Shaping a minibinder for a staphylococcal thioredoxin domain

The target is a thioredoxin domain-containing protein from Staphylococcus. Its binding site is made mostly of loops and mixes hydrophobic patches with acidic side chains.

Target sequence: MKHLTYKYLLVVLLLTMGFFSACDNKEKKHEIIAYVDFKCPHCKKFDENIMSKISKSYIDTDKATVTYVNAALLGDESQLGSAASHAVKDMAPEKYLEFKSAIFKHQGPISEMWLTEAFLDKEIDKLKLNEKVTRLIKKAYKDKDSQAWKDMKADQKRIEKEKIEEIPSIKIDGKLAKNVHDYEHIQSLLNK

Starting minibinder, 64 residues: MDLFEKFKFELIEDLSPDGFIRISKSEIEKKFRKKFKKFAKKHGLSDSDEEEYYRRLLEEMGLN

Backbone model:
């Protein structure tokens, strides 16, 4: 009885030690925070030339996570675009990066009215979500009392609190990067 | 385009050196005050209009 009990205790101990080691053996994963505005022409170039490559090489391969913080400082249209992106992130997170990229791809001139409800409804429809989710997203971004609008305002406050002085900006592992339009430089930070 | 929107676009151009837009509150205020002096002369705007423009700008940017 005592020898058998000790045997099982030893086996259980060895198995639990193996499980802890396996759970702790995760690869390093980078954290990326991008600070942008949908109406900013420089942020469009940054998204298309830098973030699209990062997404392919590091996000899609689970080597990094990404958070977009929307400054929403270029007028009511910037706020509306931010609220729509937050509604998509909340209710259809698997479509979020696709939706964000579509807005930048179709960016019009900063001085013209292009980032409208009609534009955003069209881009949401292109996500091919079920009808109920699509209606909920469209309702949320048009309601200034919604969580999507609270999240938009929280992004504005976050930019001020973190003292982000320009857009586009990028933090990699909590550090503000230099030369944000130089993909080779940004890639070097993600390969360390 | 309304007069506030025209002013805001001109200010954003002053905040936009190569490759980015400057968004710090101190830089925005400095550029705002300098730009508004010329803009107000051209368009007959008052000191009360200046404070209304600044308040509206900060509210839209979430900096108030």
């Amino acid at each position: 009885m005592k020898h058998l009990t000790y045997k099982y205790l030893l086996v259980v101990l060895l198995l639990t030690m193996g499980f802890f080691s396996a759970c702790d053996n995760k690869e390093k994963k980078h954290e990326i925070i991008a600070y942008v505005d949908f109406k900013c022409p420089h942020c469009k170039k940054f998204d298309e030339n830098i973030m699209s490559k990062i997404s392919k090489s590091y996000i899609d391969t689970d080597k990094a996570t990404v958070t977009y913080v929307n400054a929403a400082l270029l007028g009511d249209e910037s706020q509306l675009g931010s609220a729509a992106s937050h509604a998509v992130k909340d209710m259809a997170p698997e479509k979020y990066l696709e939706f964000k990229s579509a807005i930048f791809k179709h960016q019009g001139p900063i001085s013209e009215m292009w980032l409208t409800e009609a534009f955003l409804d069209k881009e949401i429809d292109k996500l091919k979500l079920n009808e109920k989710v699509t209606r909920l997203i469209k309702k949320a971004y048009k309601d200034k009392d919604s969580q999507a609008w609270k999240d938009m305002k929280a992004d504005q406050k976050r930019i001020e609190k973190e003292k982000i002085e320009e857009i586009p900006s990028i933090k990699i592992d909590g550090k503000l990067a230099k030369n944000v339009h130089d993909y080779e430089h940004i890639q070097s930070l993600l390969n360390k | 385009m309304d007069l506030f929107e025209k002013f805001k676009f001109e200010l954003i151009e002053d905040l936009s050196p190569d490759g980015f837009i400057r968004i710090s509150k101190s830089e925005i205020e400095k550029k705002f005050r300098k730009k508004f002096k010329k803009f107000a002369k051209k368009h007959g705007l008052s000191d009360s209009d200046e404070e209304e423009y600044y308040r509206r700008l900060l509210e839209e940017m979430g900096l108030n």

A binder loop carrying Ile21 and Ile23 pairs, backbone to backbone, with target Ile167 and Glu165, while the binder's first and third helices rest against target Leu74 and Leu73. All structures and outcomes here are computed predictions about the interface, not measurements. Each mutant is built on, and compared with, the best binder so far, called the reference.

1. Does Gly19Asp + Phe20Met + Glu59Asp reduce the binder's predicted affinity for the target? Yes, it does, so the starting design remains the reference. In the binder loop, Asp19 keeps a backbone hydrogen bond to target His181 and adds a salt bridge to target Lys45. Met20, like the phenylalanine, lies against target Glu166, and position 59 stays peripheral. These contacts do not explain the loss.

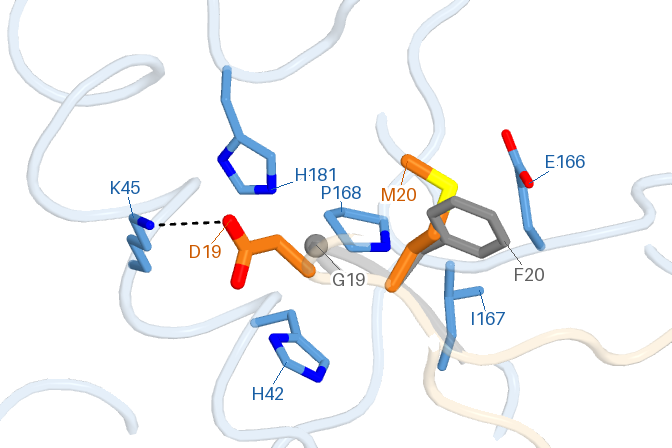
Gly19Asp + Phe20Met near target Lys45, Glu166 and His181, with old side chains gray, new ones orange and target residues blue. In every panel, a dashed line is a polar contact in that particular model; the text counts only contacts that most of the models share.

2. Does Lys8Gly + Glu60Arg + Gly62Glu compromise modelled binding relative to the reference? Yes, severely. Arg60 removes a like-charge pairing between binder Glu60 and target Asp76, yet the mutant cannot be placed reliably on the target. Glycine may destabilize the first helix, or Glu62 may repel nearby target Glu160, but both are conjecture.

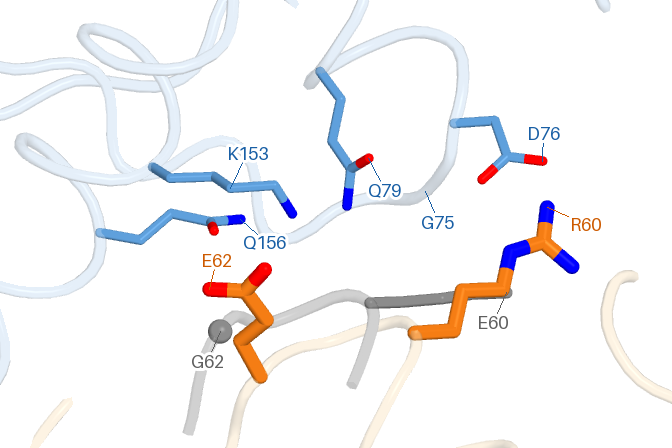
Glu60Arg + Gly62Glu overlaid on the reference pose, near target Asp76, Gln79 and Gln156.

3. Would Lys8Phe + Pro17Glu + Glu60Gln make the binder better? Probably, yes, and this mutant becomes the reference. In the first helix, Phe8 packs against target Leu74 and Gly75, which lysine only grazed. In the third, neutral Gln60 sheds the charge beside target Asp76 and also meets Gly75. Position 17 stays marginal. Added hydrophobic contact and reduced repulsion may both contribute.

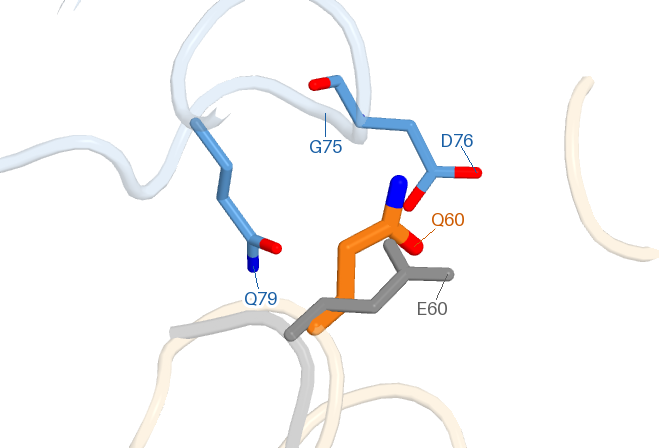
Glu60Gln beside target Gly75, Asp76 and Gln79.

4. Is this binder improved by Gly19Asp + Met61Val? It appears not; predicted binding worsens sharply, with no dependable pose. In the reference, Gly19 bonds through its backbone to target His181, and Met61 reaches target Leu73. The loop may need glycine's flexibility, or valine may be too short for that reach.

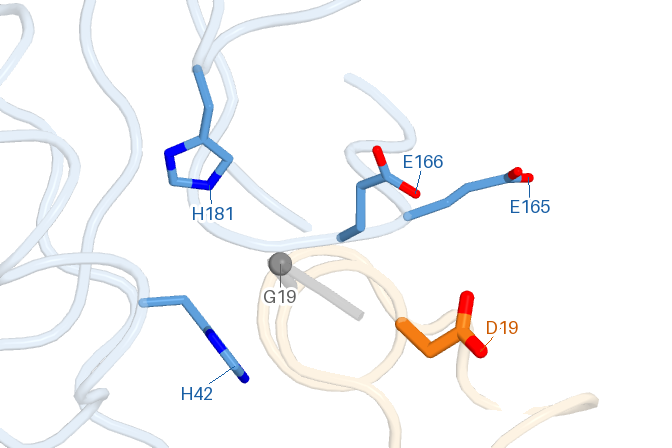
Gly19Asp overlaid on the reference pose, near target His42, Glu166 and His181.

5. Does Ser16Thr + Phe20Leu + Arg22Ser lower the expected affinity? Yes, greatly. Thr16 gains contact with target His42, and Leu20 with target Pro168, but binder Gln60 loses its backbone hydrogen bond to target Gln79. Ser22 also removes a positive charge near target Glu165 and Glu166, which may suit this acidic stretch poorly.

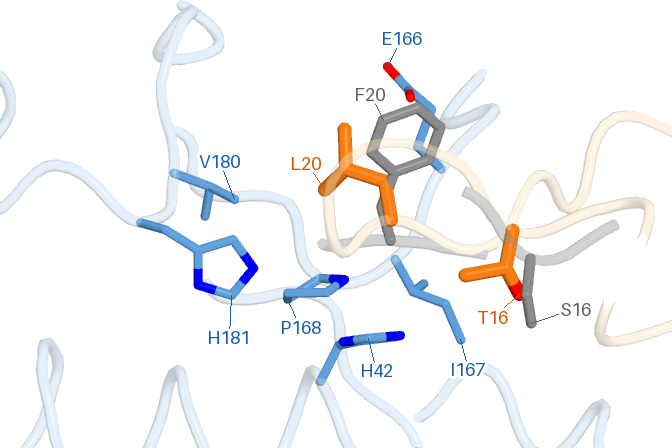
Ser16Thr + Phe20Leu near target His42, Glu166 and Pro168.

6. Does Phe9His + Phe20Trp + Glu59His compromise computed binding? Yes, it does. In the first helix, His9 trades packing against target Ile110 for a hydrogen bond to its backbone. Trp20 adds a hydrogen bond to target Glu166, and position 59 remains at the edge. The new polar bonds may not repay the lost hydrophobic contact.

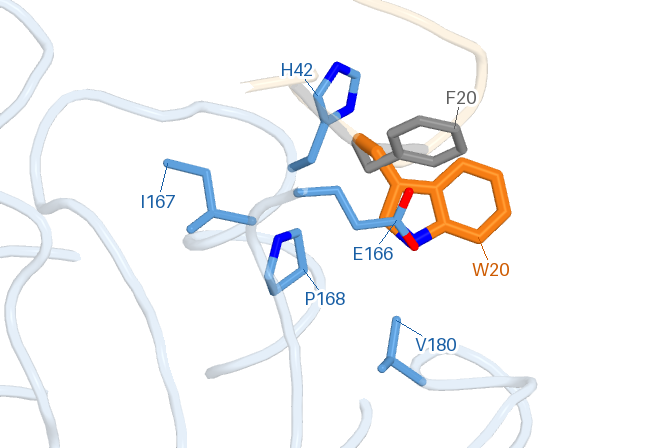
Phe20Trp beside target Glu166, Pro168 and Val180.

7. Would Phe9Asn + Ile23Leu make a better binder? Probably not; it looks far worse. Asn9 bonds to the backbone of target Ser111 but leaves target Ile110. Leu23 keeps the backbone pairing but loses target Ile164, and binder Ser24 slips off target Glu165. A small polar residue at 9 or altered branching at 23 could be responsible.

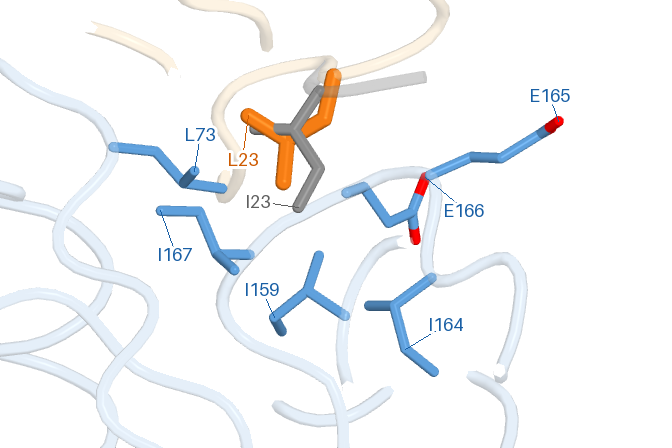
Ile23Leu among target Leu73, Ile164 and Ile167.

8. Is the reference improved by Phe9Thr + Gly19Phe + Ile23Met? It appears not; modelled binding is much worse, and the binder's placement is uncertain. The mutations remove a ring from beside target Ile110, add bulk to the loop and reshape the side chain facing target Leu73 and Ile167. Any of these might do the damage.

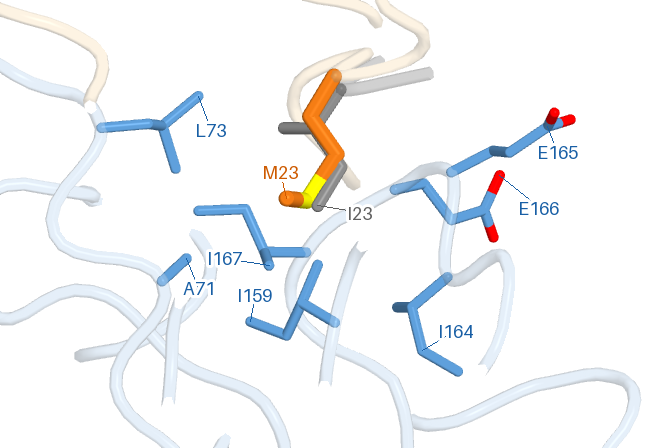
Ile23Met with target Leu73, Ile159, Ile164 and Ile167.

9. Does Ile21Phe + Gln60Tyr + Asn64Gln reduce predicted affinity? Yes, it does. Phe21 keeps isoleucine's contacts with target Cys40, Leu74 and Ile167 and adds Pro41, His42 and Ile110. Tyr60 extends onto target Asp76, while position 64 makes no lasting contact. The broader interface gives no clear reason for the decline.

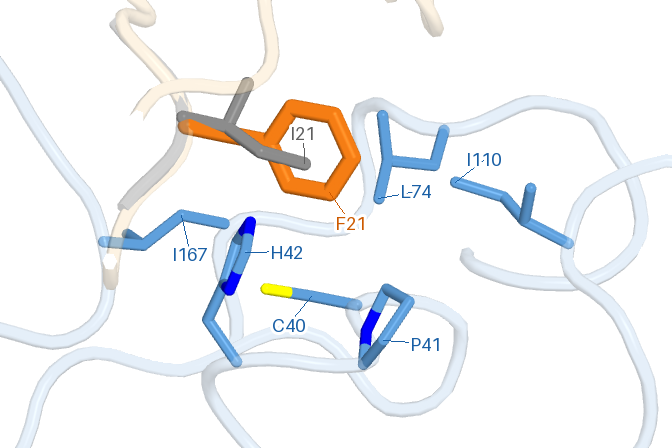
Ile21Phe among target Cys40, Pro41, His42 and Leu74.

10. Does Ser24Lys + His43Tyr compromise expected binding? No, it roughly matches the reference, which is kept. Lys24 adds a salt bridge to target Glu165, which serine already touched, and Tyr43 in the second helix has no stable target contact. The cost of pulling charges out of water may offset the new bridge.

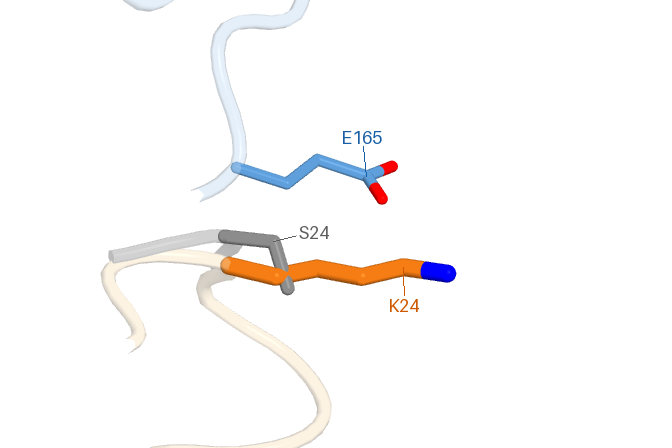
Ser24Lys beside target Glu165.

11. Would Glu17Ile + Arg22Lys + Ile28Val make the binder better? Probably, yes, and all three mutations enter the reference. Lys22 forms a salt bridge with target Glu166, which arginine only brushed. Neither Ile17 nor Val28 holds onto the target, but binder Phe20 now spreads across target Ile167, Pro168 and Val180, suggesting a better seated loop.

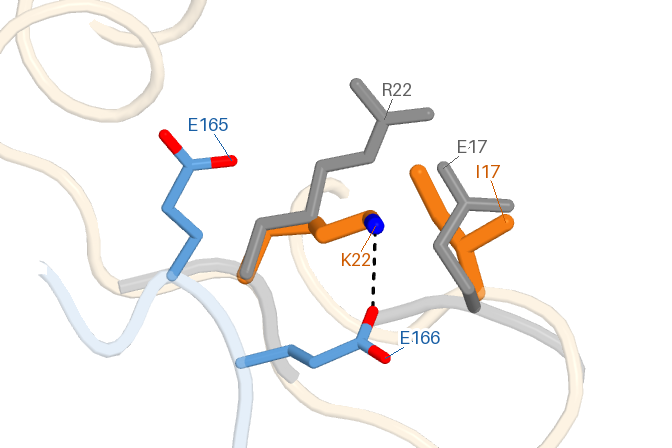
Glu17Ile + Arg22Lys with target Glu165 and Glu166.

12. Is this binder improved by Gly19Lys + Phe20His? It appears not; predicted binding falls steeply. Lys19 leans on target His181 and His20 hydrogen-bonds to target Glu166, but position 20 gives up target Ile167, Pro168, Val180 and His181. The salt bridge from binder Lys22 also disappears. Together these losses plausibly loosen the loop.

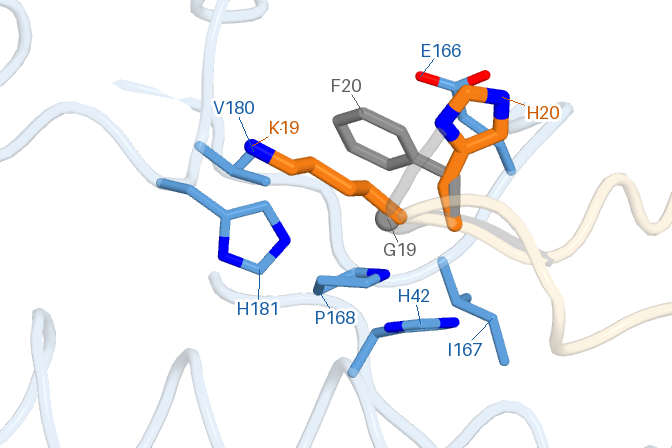
Gly19Lys + Phe20His near target Glu166, Pro168, Val180 and His181.

13. Does Phe9Trp + Phe20Arg + Ile23Val reduce computed affinity? No, it leaves it about as is, and the reference stands. Trp9 preserves the contacts with target Ile110 and Ser111. Arg20 covers most of phenylalanine's patch, adding a salt bridge to target Glu166 and a hydrogen bond to the backbone of target Pro168. Val23 loses target Ile164, so that contact seems dispensable.

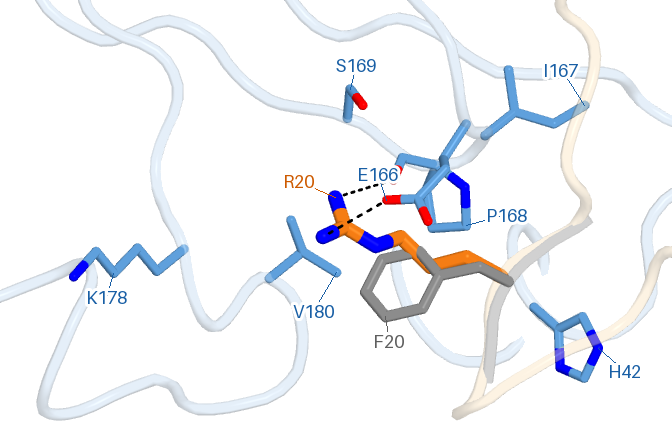
Phe20Arg beside target Glu166, Ile167, Pro168 and Val180.

14. Does Phe9Leu + Gln60Tyr + Gly62Thr compromise modelled binding? No, it is about level with the reference and is not carried forward. Leu9 keeps target Ser111 but loses Ile110, Tyr60 adds contact with target Asp76, and Thr62 only skims the surface. Position 9 can apparently do without Ile110, at least in this combination.

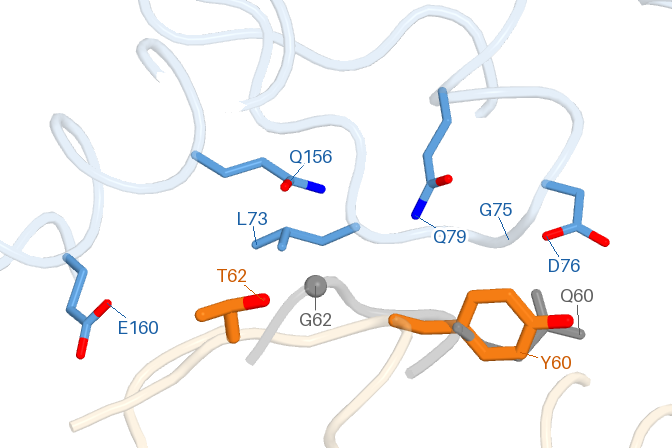
Gln60Tyr + Gly62Thr near target Gly75, Asp76 and Gln156.

15. Would Phe9Asn + Ile17Pro + Phe20His make a better binder? Probably not; it looks much worse. Asn9 leaves target Ile110 and scarcely reaches Ser111, while His20 retains most of phenylalanine's contacts. Pro17 stays off the target but may constrain the loop, where binder Ser16 loses its hydrogen bond to target His42.

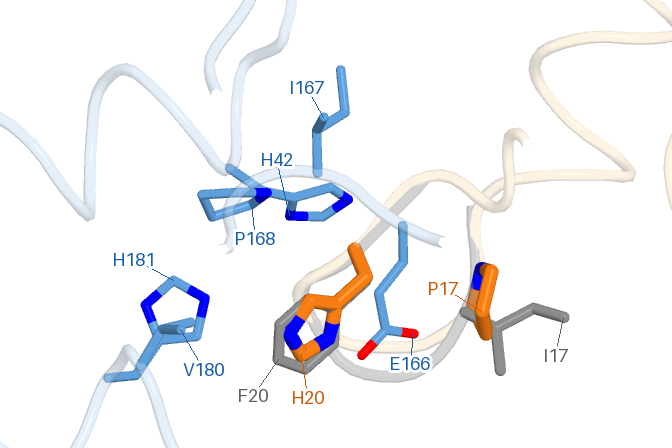
Ile17Pro + Phe20His with target His42, Glu166 and Pro168.

16. Is the reference improved by Ile12Leu + Ile21Val + Lys22Arg? It appears not; predicted binding hardly changes, so the reference stays. Leu12 keeps target Leu74 and gains Ile110 as binder Phe9 lets go of it. Val21 still meets target Cys40 and Leu74, and Arg22 preserves the bridge to target Glu166, as might be expected of conservative substitutions.

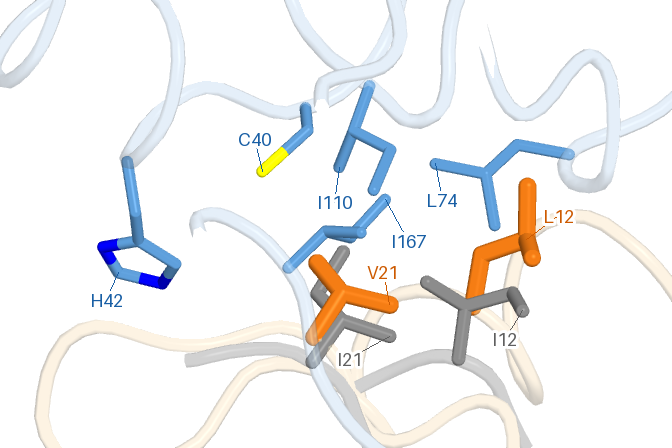
Ile12Leu + Ile21Val near target Cys40, Leu74 and Ile110.

17. Does Glu5Gln + Ile12Leu reduce predicted affinity? No, it raises it, making this mutant the reference. Leu12 again spans target Leu74 and Ile110, while binder Phe9 shifts onto target Glu112 and Met113. Gln5 grazes that methionine, and binder Gln60 hydrogen-bonds to target Asp76. The first helix may fit better, but mutant 16 also carries Leu12, so leucine cannot take sole credit.

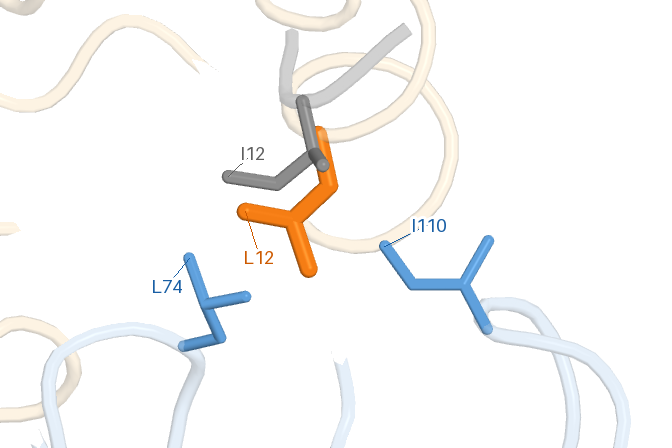
Ile12Leu beside target Leu74 and Ile110.

18. Does Phe8Tyr + Ile23Lys + Gln60Phe compromise expected binding? Yes, drastically, and no trustworthy pose emerges. In the reference arrangement, Lys23 would bring a charge among target Leu73, Ile164 and Ile167, and Phe60 could not make glutamine's side-chain hydrogen bonds to target Asp76. Tyr8 would add a hydroxyl near target Leu74. Burying the charge is a likely, though unproven, cause.

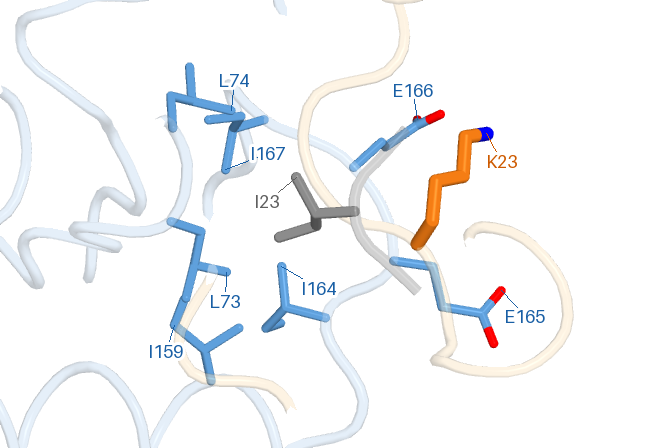
Ile23Lys overlaid on the reference pose, among target Leu73, Ile164 and Ile167.

The best design overall is mutant 17, which has a confidently modelled interface and is predicted to bind far better than the start. It carries Glu5Gln + Lys8Phe + Ile12Leu + Pro17Ile + Arg22Lys + Ile28Val + Glu60Gln.

Final sequence: MDLFQKFFFELLEDLSIDGFIKISKSEVEKKFRKKFKKFAKKHGLSDSDEEEYYRRLLEQMGLN

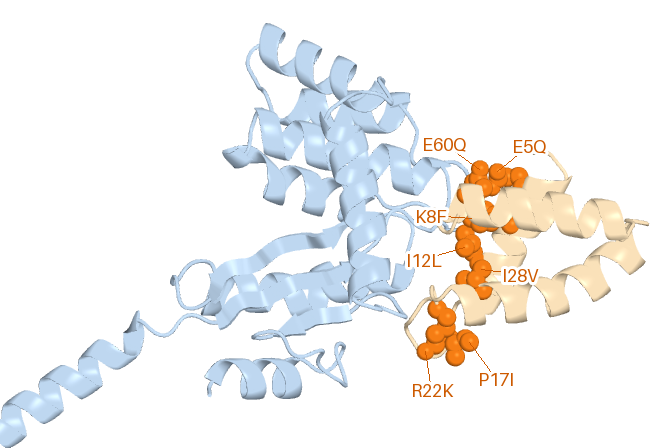
The final complex, with the target pale blue, the binder pale orange and side chains that differ from the start as orange spheres.

The predictions favor a binder loop that pairs with the backbone of target Glu165 and Ile167, using beta-branched hydrophobic residues, isoleucine or valine, at positions 21 and 23. Around them, they favor glycine at 19, phenylalanine at 20 over target Pro168 and Val180 (arginine seems tolerated), and a positive side chain at 22 for target Glu166.

In the first helix, they favor hydrophobic residues at 8, 9 and 12, covering target Leu74, Gly75 and the loop from Ile110 to Met113. In the third, they favor a neutral residue such as glutamine at 60 beside target Asp76, with binder Met61 on target Leu73.

They disfavor replacing binder Gly19, or placing histidine, asparagine or threonine at 9; histidine, leucine, methionine or tryptophan at 20; phenylalanine at 21; or leucine, methionine or lysine at 23. Each of these comes with other mutations, so the individual preferences remain inferences.